The target is a multiubiquitin domain-containing protein from Actinomycetota, possibly just one domain of it. Its binding site spans a strand, a short helix and nearby loops, mixing hydrophobic and charged side chains.

Target sequence: MAIESQAVPATREKDKEYAIVVNAQSFTVTTREVTFGQIVKLAFGAEVDDPDKTFTITYRKSDDARHDGTLVEGGTVKVKNGTVFNVTSTTRS

Starting nanobody, numbered sequentially along the chain: QVQLQESGGGSVQAGGSLKLSCAASGRSFSELDIGWFRQAPGQDREFVATIFSDGVMFYADSVKGRFTISRDNAKNTGYLQMNSLKPEDTAVYYCAANTLGRPGRLRLYYYWGQGTQVTVSS

In silico complex, binder last:
Amino acid sequence: MAIESQAVPATREKDKEYAIVVNAQSFTVTTREVTFGQIVKLAFGAEVDDPDKTFTITYRKSDDARHDGTLVEGGTVKVKNGTVFNVTSTTRS
Amino acid sequence: QVQLQESGGGSVQAGGSLKLSCAASGRSFSELDIGWFRQAPGQDREFVATIFSDGVMFYADSVKGRFTISRDNAKNTGYLQMNSLKPEDTAVYYCAANTLGRPGRLRLYYYWGQGTQVTVSS
Repeated sequence: MAIESQAVPATREKDKEYAIVVNAQSFTVTTREVTFGQIVKLAFGAEVDDPDKTFTITYRKSDDARHDGTLVEGGTVKVKNGTVFNVTSTTRS
Repeated sequence: QVQLQESGGGSVQAGGSLKLSCAASGRSFSELDIGWFRQAPGQDREFVATIFSDGVMFYADSVKGRFTISRDNAKNTGYLQMNSLKPEDTAVYYCAANTLGRPGRLRLYYYWGQGTQVTVSS
């Protein structure tokens, strides 16, 4: 039986960094789960906030049971090294 | 309202280090996401790093392993430790802040400091 102190589950995401790609640019993140808003900030964080903009996020090679999909507001994606996000913006007219 | 003031910029030779500070006032610092951006003459402002209110950190690939973002909520201050500086790191560095967006609400960085110059000579 292993000593309980070192049996802390390997699911501790704080101990890892992940290399991801957002719109063909590489980033390092210190969390296994990323949110919609966090990914938008990586893609468009230098731009002026515009309440009329909407964003669409697709992802590939995630660590979710579904490896590919759409990240919606309120959702998260489990990442691994090599997870790719594509973010597009649309301004409502 | 949040007001941000950067400090710690200056001139160093390539390979040197600087530590930037971003002092925040006007709102609870612990609720802010803090980002660092930089802008070289004639170029667009570029993302460097962010530390979210929950402590999650994101880094641009160009600074990964050389720069470390941090925060001290007790001092209402964010930091950017910059090591192994290169001439290409020469820019005005801006601190930016936003509250953590709720699901369904997107809020890019709204509050910006005035900037601090970093100059790296070869």

Every structure and outcome here is computed, and none is measured. Initially, the nanobody's CDR2 and adjoining framework form backbone hydrogen bonds with target S26, T28 and T30, while CDR3 reaches across the helix toward target D49. Each variant is compared with the template, the best design so far. Substitutions are always in the binder.

## Variant 1

What does F52->L + F58->W do in CDR2?

Prediction: Computed binding goes down sharply. In the template, binder F52 rests against target Q38 and K41, and binder F58 against target V29, Q38 and L42. The variant cannot be placed reliably. Tryptophan may be too bulky here, but either substitution could be responsible.

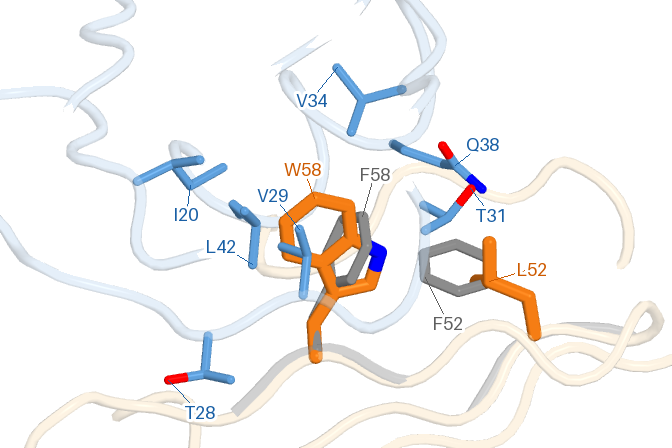
F52->L + F58->W overlaid on the template's pose near target V29, Q38 and L42, with old side chains gray, new ones orange and target residues blue. Here and below, any dashes link polar atoms that lie close in one sampled model; a bond that most other predictions lack is treated as absent in the text.

## Variant 2

How does D33->Q + L106->M fare?

Prediction: The predicted effect is strongly negative. In CDR1, the salt bridge from binder D33 to target K41 gives way to a neutral hydrogen bond and packing. In CDR3, residue 106 trades target F36 for G37, V40 and F55. Losing the charge pair plausibly outweighs the new contacts.

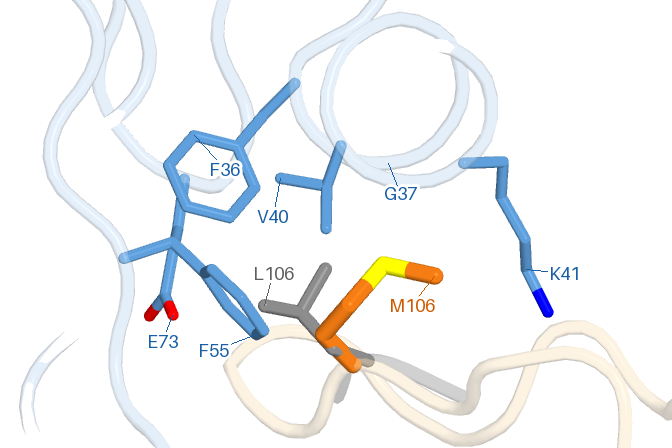
L106->M with target F36, G37, V40 and F55.

## Variant 3

What follows from R107->G + Y110->S in CDR3?

Prediction: Predicted affinity increases, and this becomes the template. Binder R107 gives up its salt bridge to target D49, but binder R105 takes over that role. The glycine makes a backbone-to-backbone hydrogen bond with target K41, perhaps because it can approach the helix closely. Binder S110 grazes target D49, whereas the tyrosine had no lasting contact.

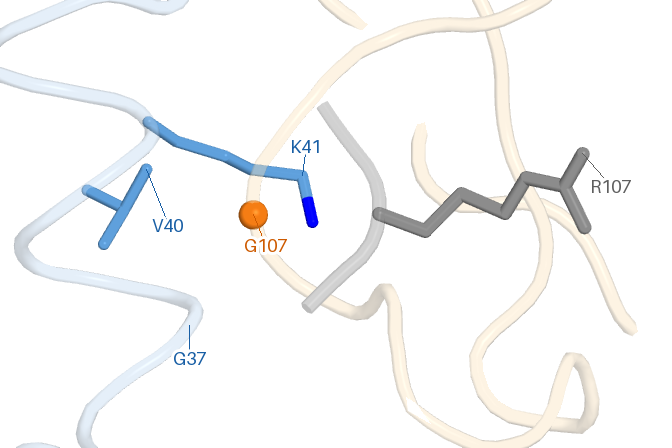
R107->G near target G37, V40 and K41, with the old binder overlaid on the new pose.

## Variant 4

What happens with R105->I + L108->G?

Prediction: Computed binding goes down. Isoleucine 105 lies against target D49, without the arginine's salt bridge or its hydrogen bond to the target D50 backbone. Binder L108 had nestled against target F44, D49 and F55; glycine only skims the surface, and the pose shifts. The lost hydrophobic packing is a likely cost.

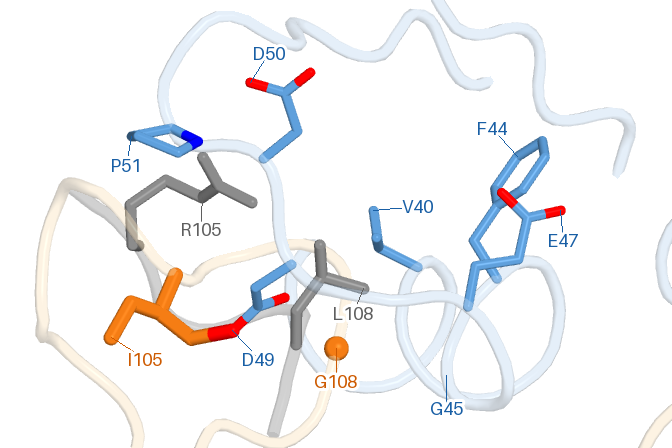
R105->I + L108->G with target F44, D49 and D50.

## Variant 5

How does the template respond to M57->A + L106->Y?

Prediction: Predicted affinity decreases. Alanine 57 in CDR2 keeps the backbone hydrogen bonds to target T30 but loses methionine's packing against it. Residue 106, which only brushed target G37, now reaches target F36 and hydrogen-bonds to target E73. This gain suggests that the cost lies at 57.

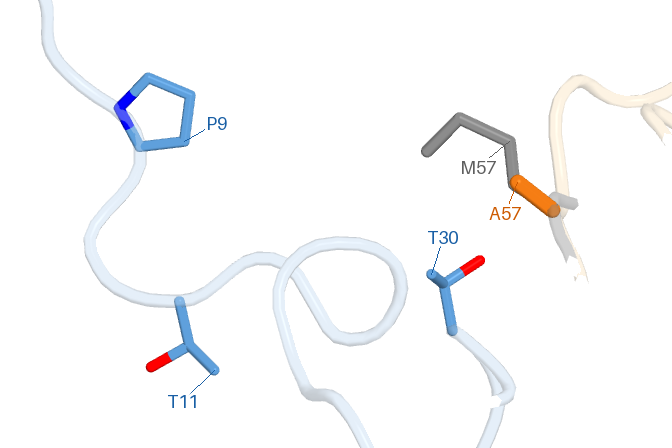
M57->A beside target T30.

## Variant 6

And G101->K + L106->Y?

Prediction: Computed binding is about unchanged, so the template stays. Binder Y106 meets target F36, V40 and F55 and again hydrogen-bonds to target E73, while CDR3 residue 101 has no persistent contact in either form. The tyrosine appears neutral, which points further to M57->A as the cost in variant 5.

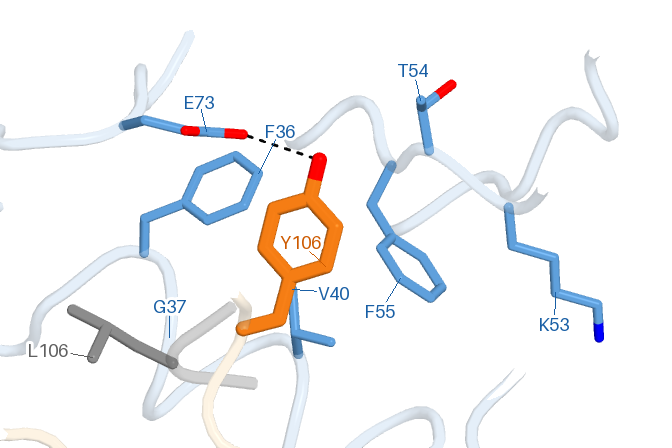
L106->Y among target F36, V40, F55 and E73.

## Variant 7

What is the effect of F58->E + L108->R?

Prediction: Computed binding goes down steeply. The binder adopts a different pose, with its E58 disengaged and its R108 making a backbone hydrogen bond to target Q25. Both original residues covered largely hydrophobic patches, where burying a charge is probably costly.

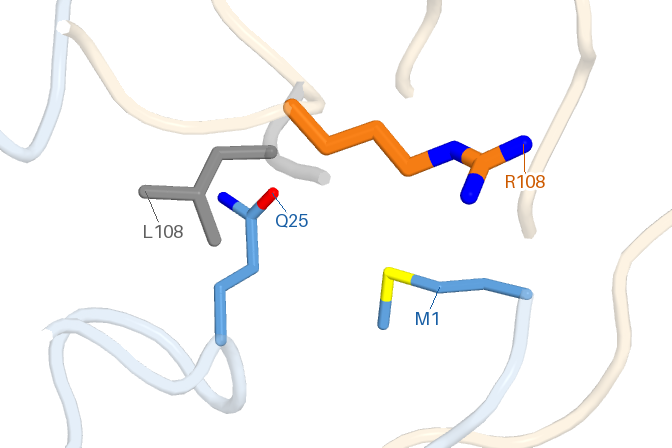
L108->R near target M1 and Q25, with the old binder overlaid on the new pose.

## Variant 8

Where does F58->M + R105->T lead?

Prediction: The predicted effect is positive, and both substitutions enter the template. Methionine keeps phenylalanine's contacts with target V29, Q38 and L42, and its flexibility may improve the fit. Binder D33 gains packing against target K41. Threonine 105 only brushes target D49, so the salt bridge from this position seems dispensable, weakening it as an explanation for variant 4.

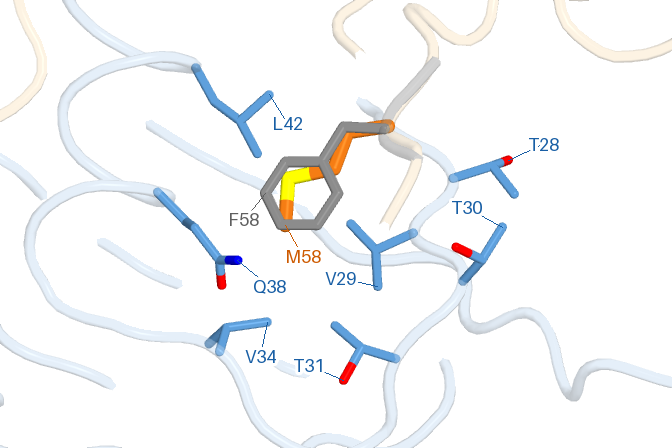
F58->M with target V29, Q38 and L42.

## Variant 9

What does T99->R + L106->Y bring in CDR3?

Prediction: Predicted affinity holds about steady, and neither substitution is kept. Neither residue at 99 engages the target. Tyrosine 106 replaces leucine's glancing contacts with packing against target F36 and F55 and a hydrogen bond to target E73. The contacts do not explain why this again brings no gain.

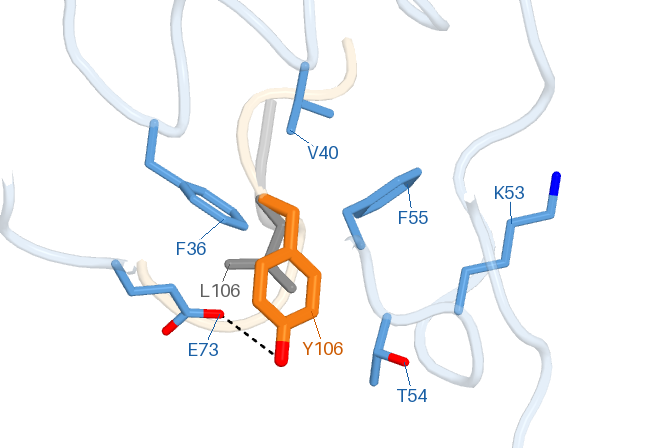
L106->Y near target F36, F55 and E73.

## Variant 10

How does M58->E + N98->R turn out?

Prediction: The predicted effect is strongly negative, with no dependable pose. Glutamate again replaces the hydrophobic partner of target V29 and L42. Binder N98, in CDR3, lay just within reach of target K41, which an arginine might repel. Either could contribute.

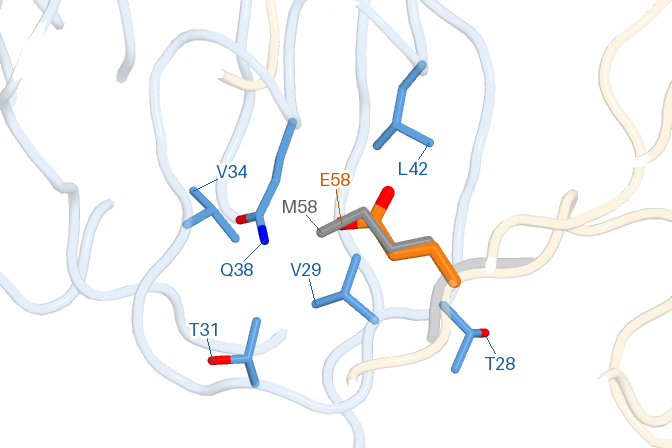
M58->E overlaid on the template's pose near target V29, Q38 and L42.

## Variant 11

What comes of R27->L + F52->I?

Prediction: Predicted affinity decreases greatly. Binder residue 27, in CDR1, has no sustained target contact before or after. Isoleucine 52 keeps phenylalanine's contact with target K41 but loses target Q38. Its branching near the backbone may fit poorly, though an indirect effect from 27 remains possible.

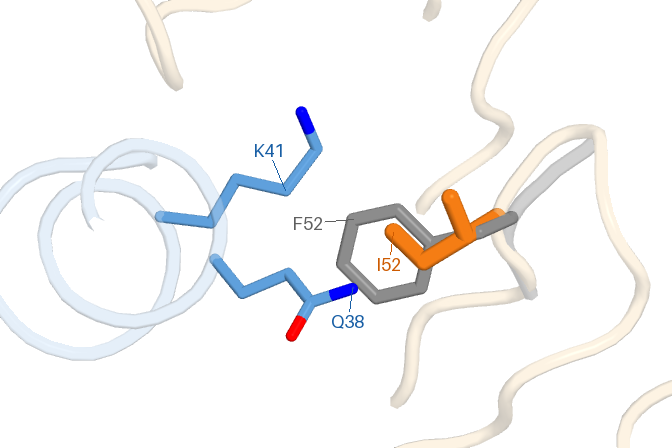
F52->I with target Q38 and K41.

## Variant 12

What about F52->L + N98->D?

Prediction: Computed binding goes up, giving a new template. Leucine 52 preserves contact with both target Q38 and K41. Binder D98 turns asparagine's faint contact into a salt bridge with target K41, the likeliest source of the gain. Binder M58 also reaches that lysine, and binder framework R45 hydrogen-bonds to the target A46 backbone. Leucine's fit here suggests that tryptophan was the problem in variant 1.

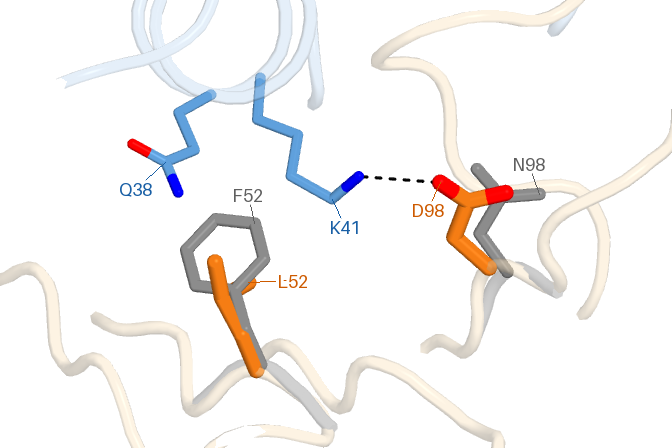
F52->L + N98->D with target Q38 and K41.

## Variant 13

What does G107->R + L108->G do?

Prediction: The predicted effect is negative. Arginine 107 lies against target K53 and F55, losing glycine's backbone bond to target K41. Glycine 108 again forfeits leucine's packing with target F44, D49 and F55. Binder D33 and L52 also lose their packing against target K41, suggesting that the disturbance spreads beyond CDR3.

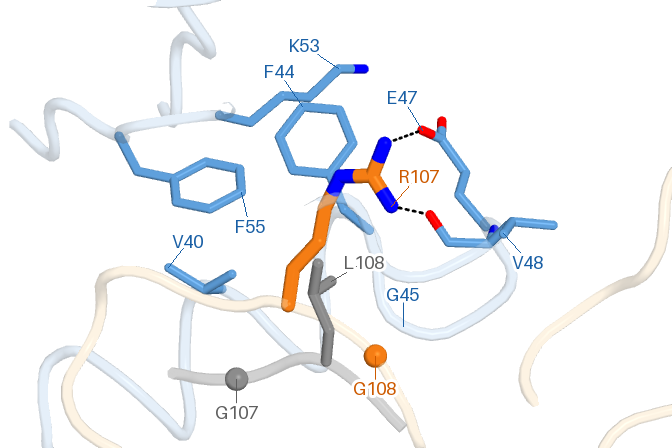
G107->R + L108->G near target F44, K53 and F55.

## Variant 14

How does M58->H + Y109->E compare?

Prediction: Predicted affinity decreases sharply, and no reliable pose emerges. Histidine brings polarity to methionine's spot beside target V29 and L42, while glutamate removes the CDR3 ring lying against target K41 and G45. Their separate costs are unknown.

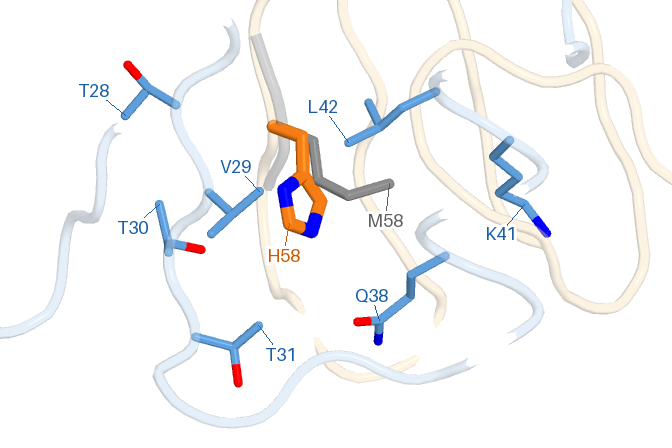
M58->H overlaid on the template's pose near target V29, Q38, K41 and L42.

## Variant 15

What results from G104->A + Y109->R?

Prediction: Computed binding goes down. Alanine 104 loses glycine's slight contact with target D50 and P51. Arginine 109 leaves the tyrosine's place against target K41 and G45 and only grazes target D49. The pose shifts, and binder D33 and L52 lose packing against target K41, perhaps because the ring helped seat the binder.

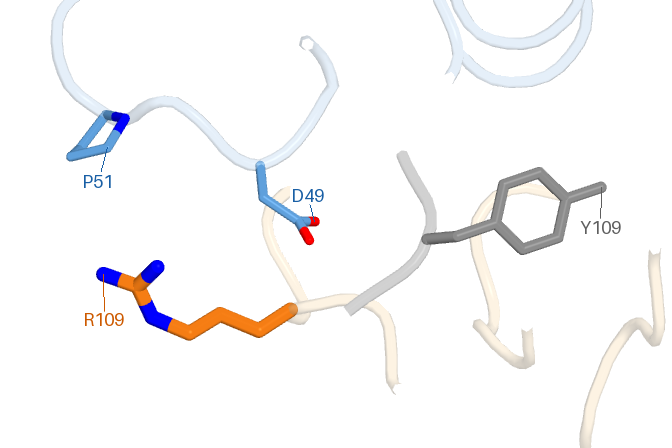
Y109->R near target D49 and P51, with the old binder overlaid on the new pose.

## Variant 16

What is the outcome of G107->A + Y109->W?

Prediction: Predicted affinity decreases. Tryptophan keeps tyrosine's contacts with target K41 and G45. Alanine 107 touches target G37 but loses the backbone bond to target K41, and binder D33 and L52 again lose packing there. Even a methyl group may be too much at 107, although the larger ring could share the blame.

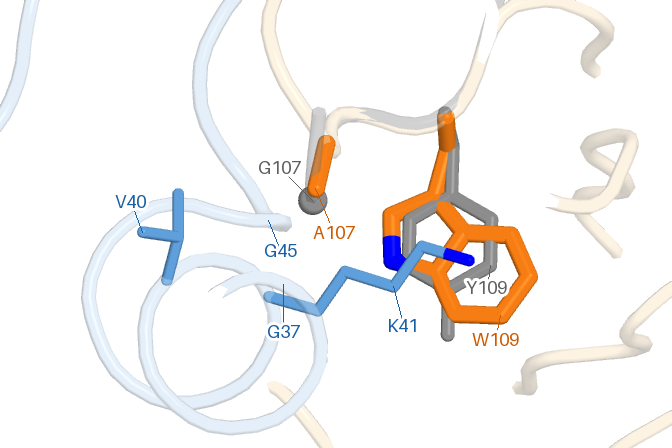
G107->A + Y109->W with target G37, K41 and G45.

## What this target wants

The best design is variant 12, carrying F52->L + F58->M + N98->D + R105->T + R107->G + Y110->S. Its predicted binding is far better than the start's, and its interface is modelled with confidence.

Final sequence: QVQLQESGGGSVQAGGSLKLSCAASGRSFSELDIGWFRQAPGQDREFVATILSDGVMMYADSVKGRFTISRDNAKNTGYLQMNSLKPEDTAVYYCAADTLGRPGTLGLYSYWGQGTQVTVSS

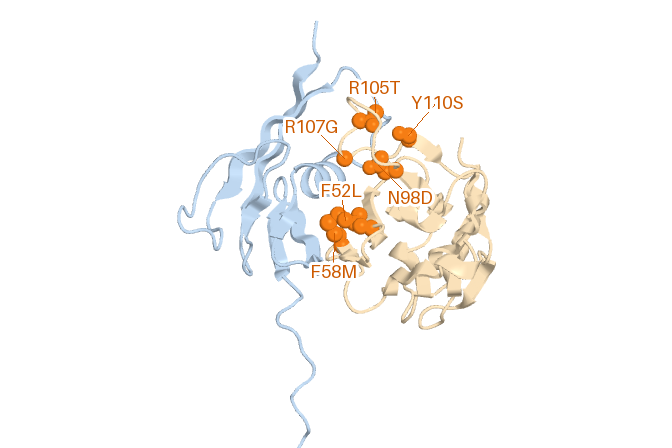
The final complex, with the target pale blue, the binder pale orange and side chains that differ from the start as orange spheres.

Because substitutions came in pairs, individual preferences are inferences. The predictions favor surrounding target K41 with acidic side chains at binder 33 and 98, leucine or phenylalanine at 52, tyrosine at 109, and a glycine at 107 that bonds to its backbone.

They also favor hydrophobic side chains at binder 58, methionine or phenylalanine against target V29 and L42, and at 108, leucine against target F44 and F55. Binder M57, Y59 and D61 supply backbone hydrogen bonds along target T30, T28 and S26, and methionine's packing at 57 appears useful. Target D49 pairs with binder R102 and S110 in the final design and needs no arginine at 105 or 107.

The predictions argue against polar or very bulky residues at binder 58, glycine or arginine at 108, charge at 109, isoleucine at 52, any side chain at 107 and losing the acid at 33. Tyrosine at 106 adds contacts without a predicted benefit.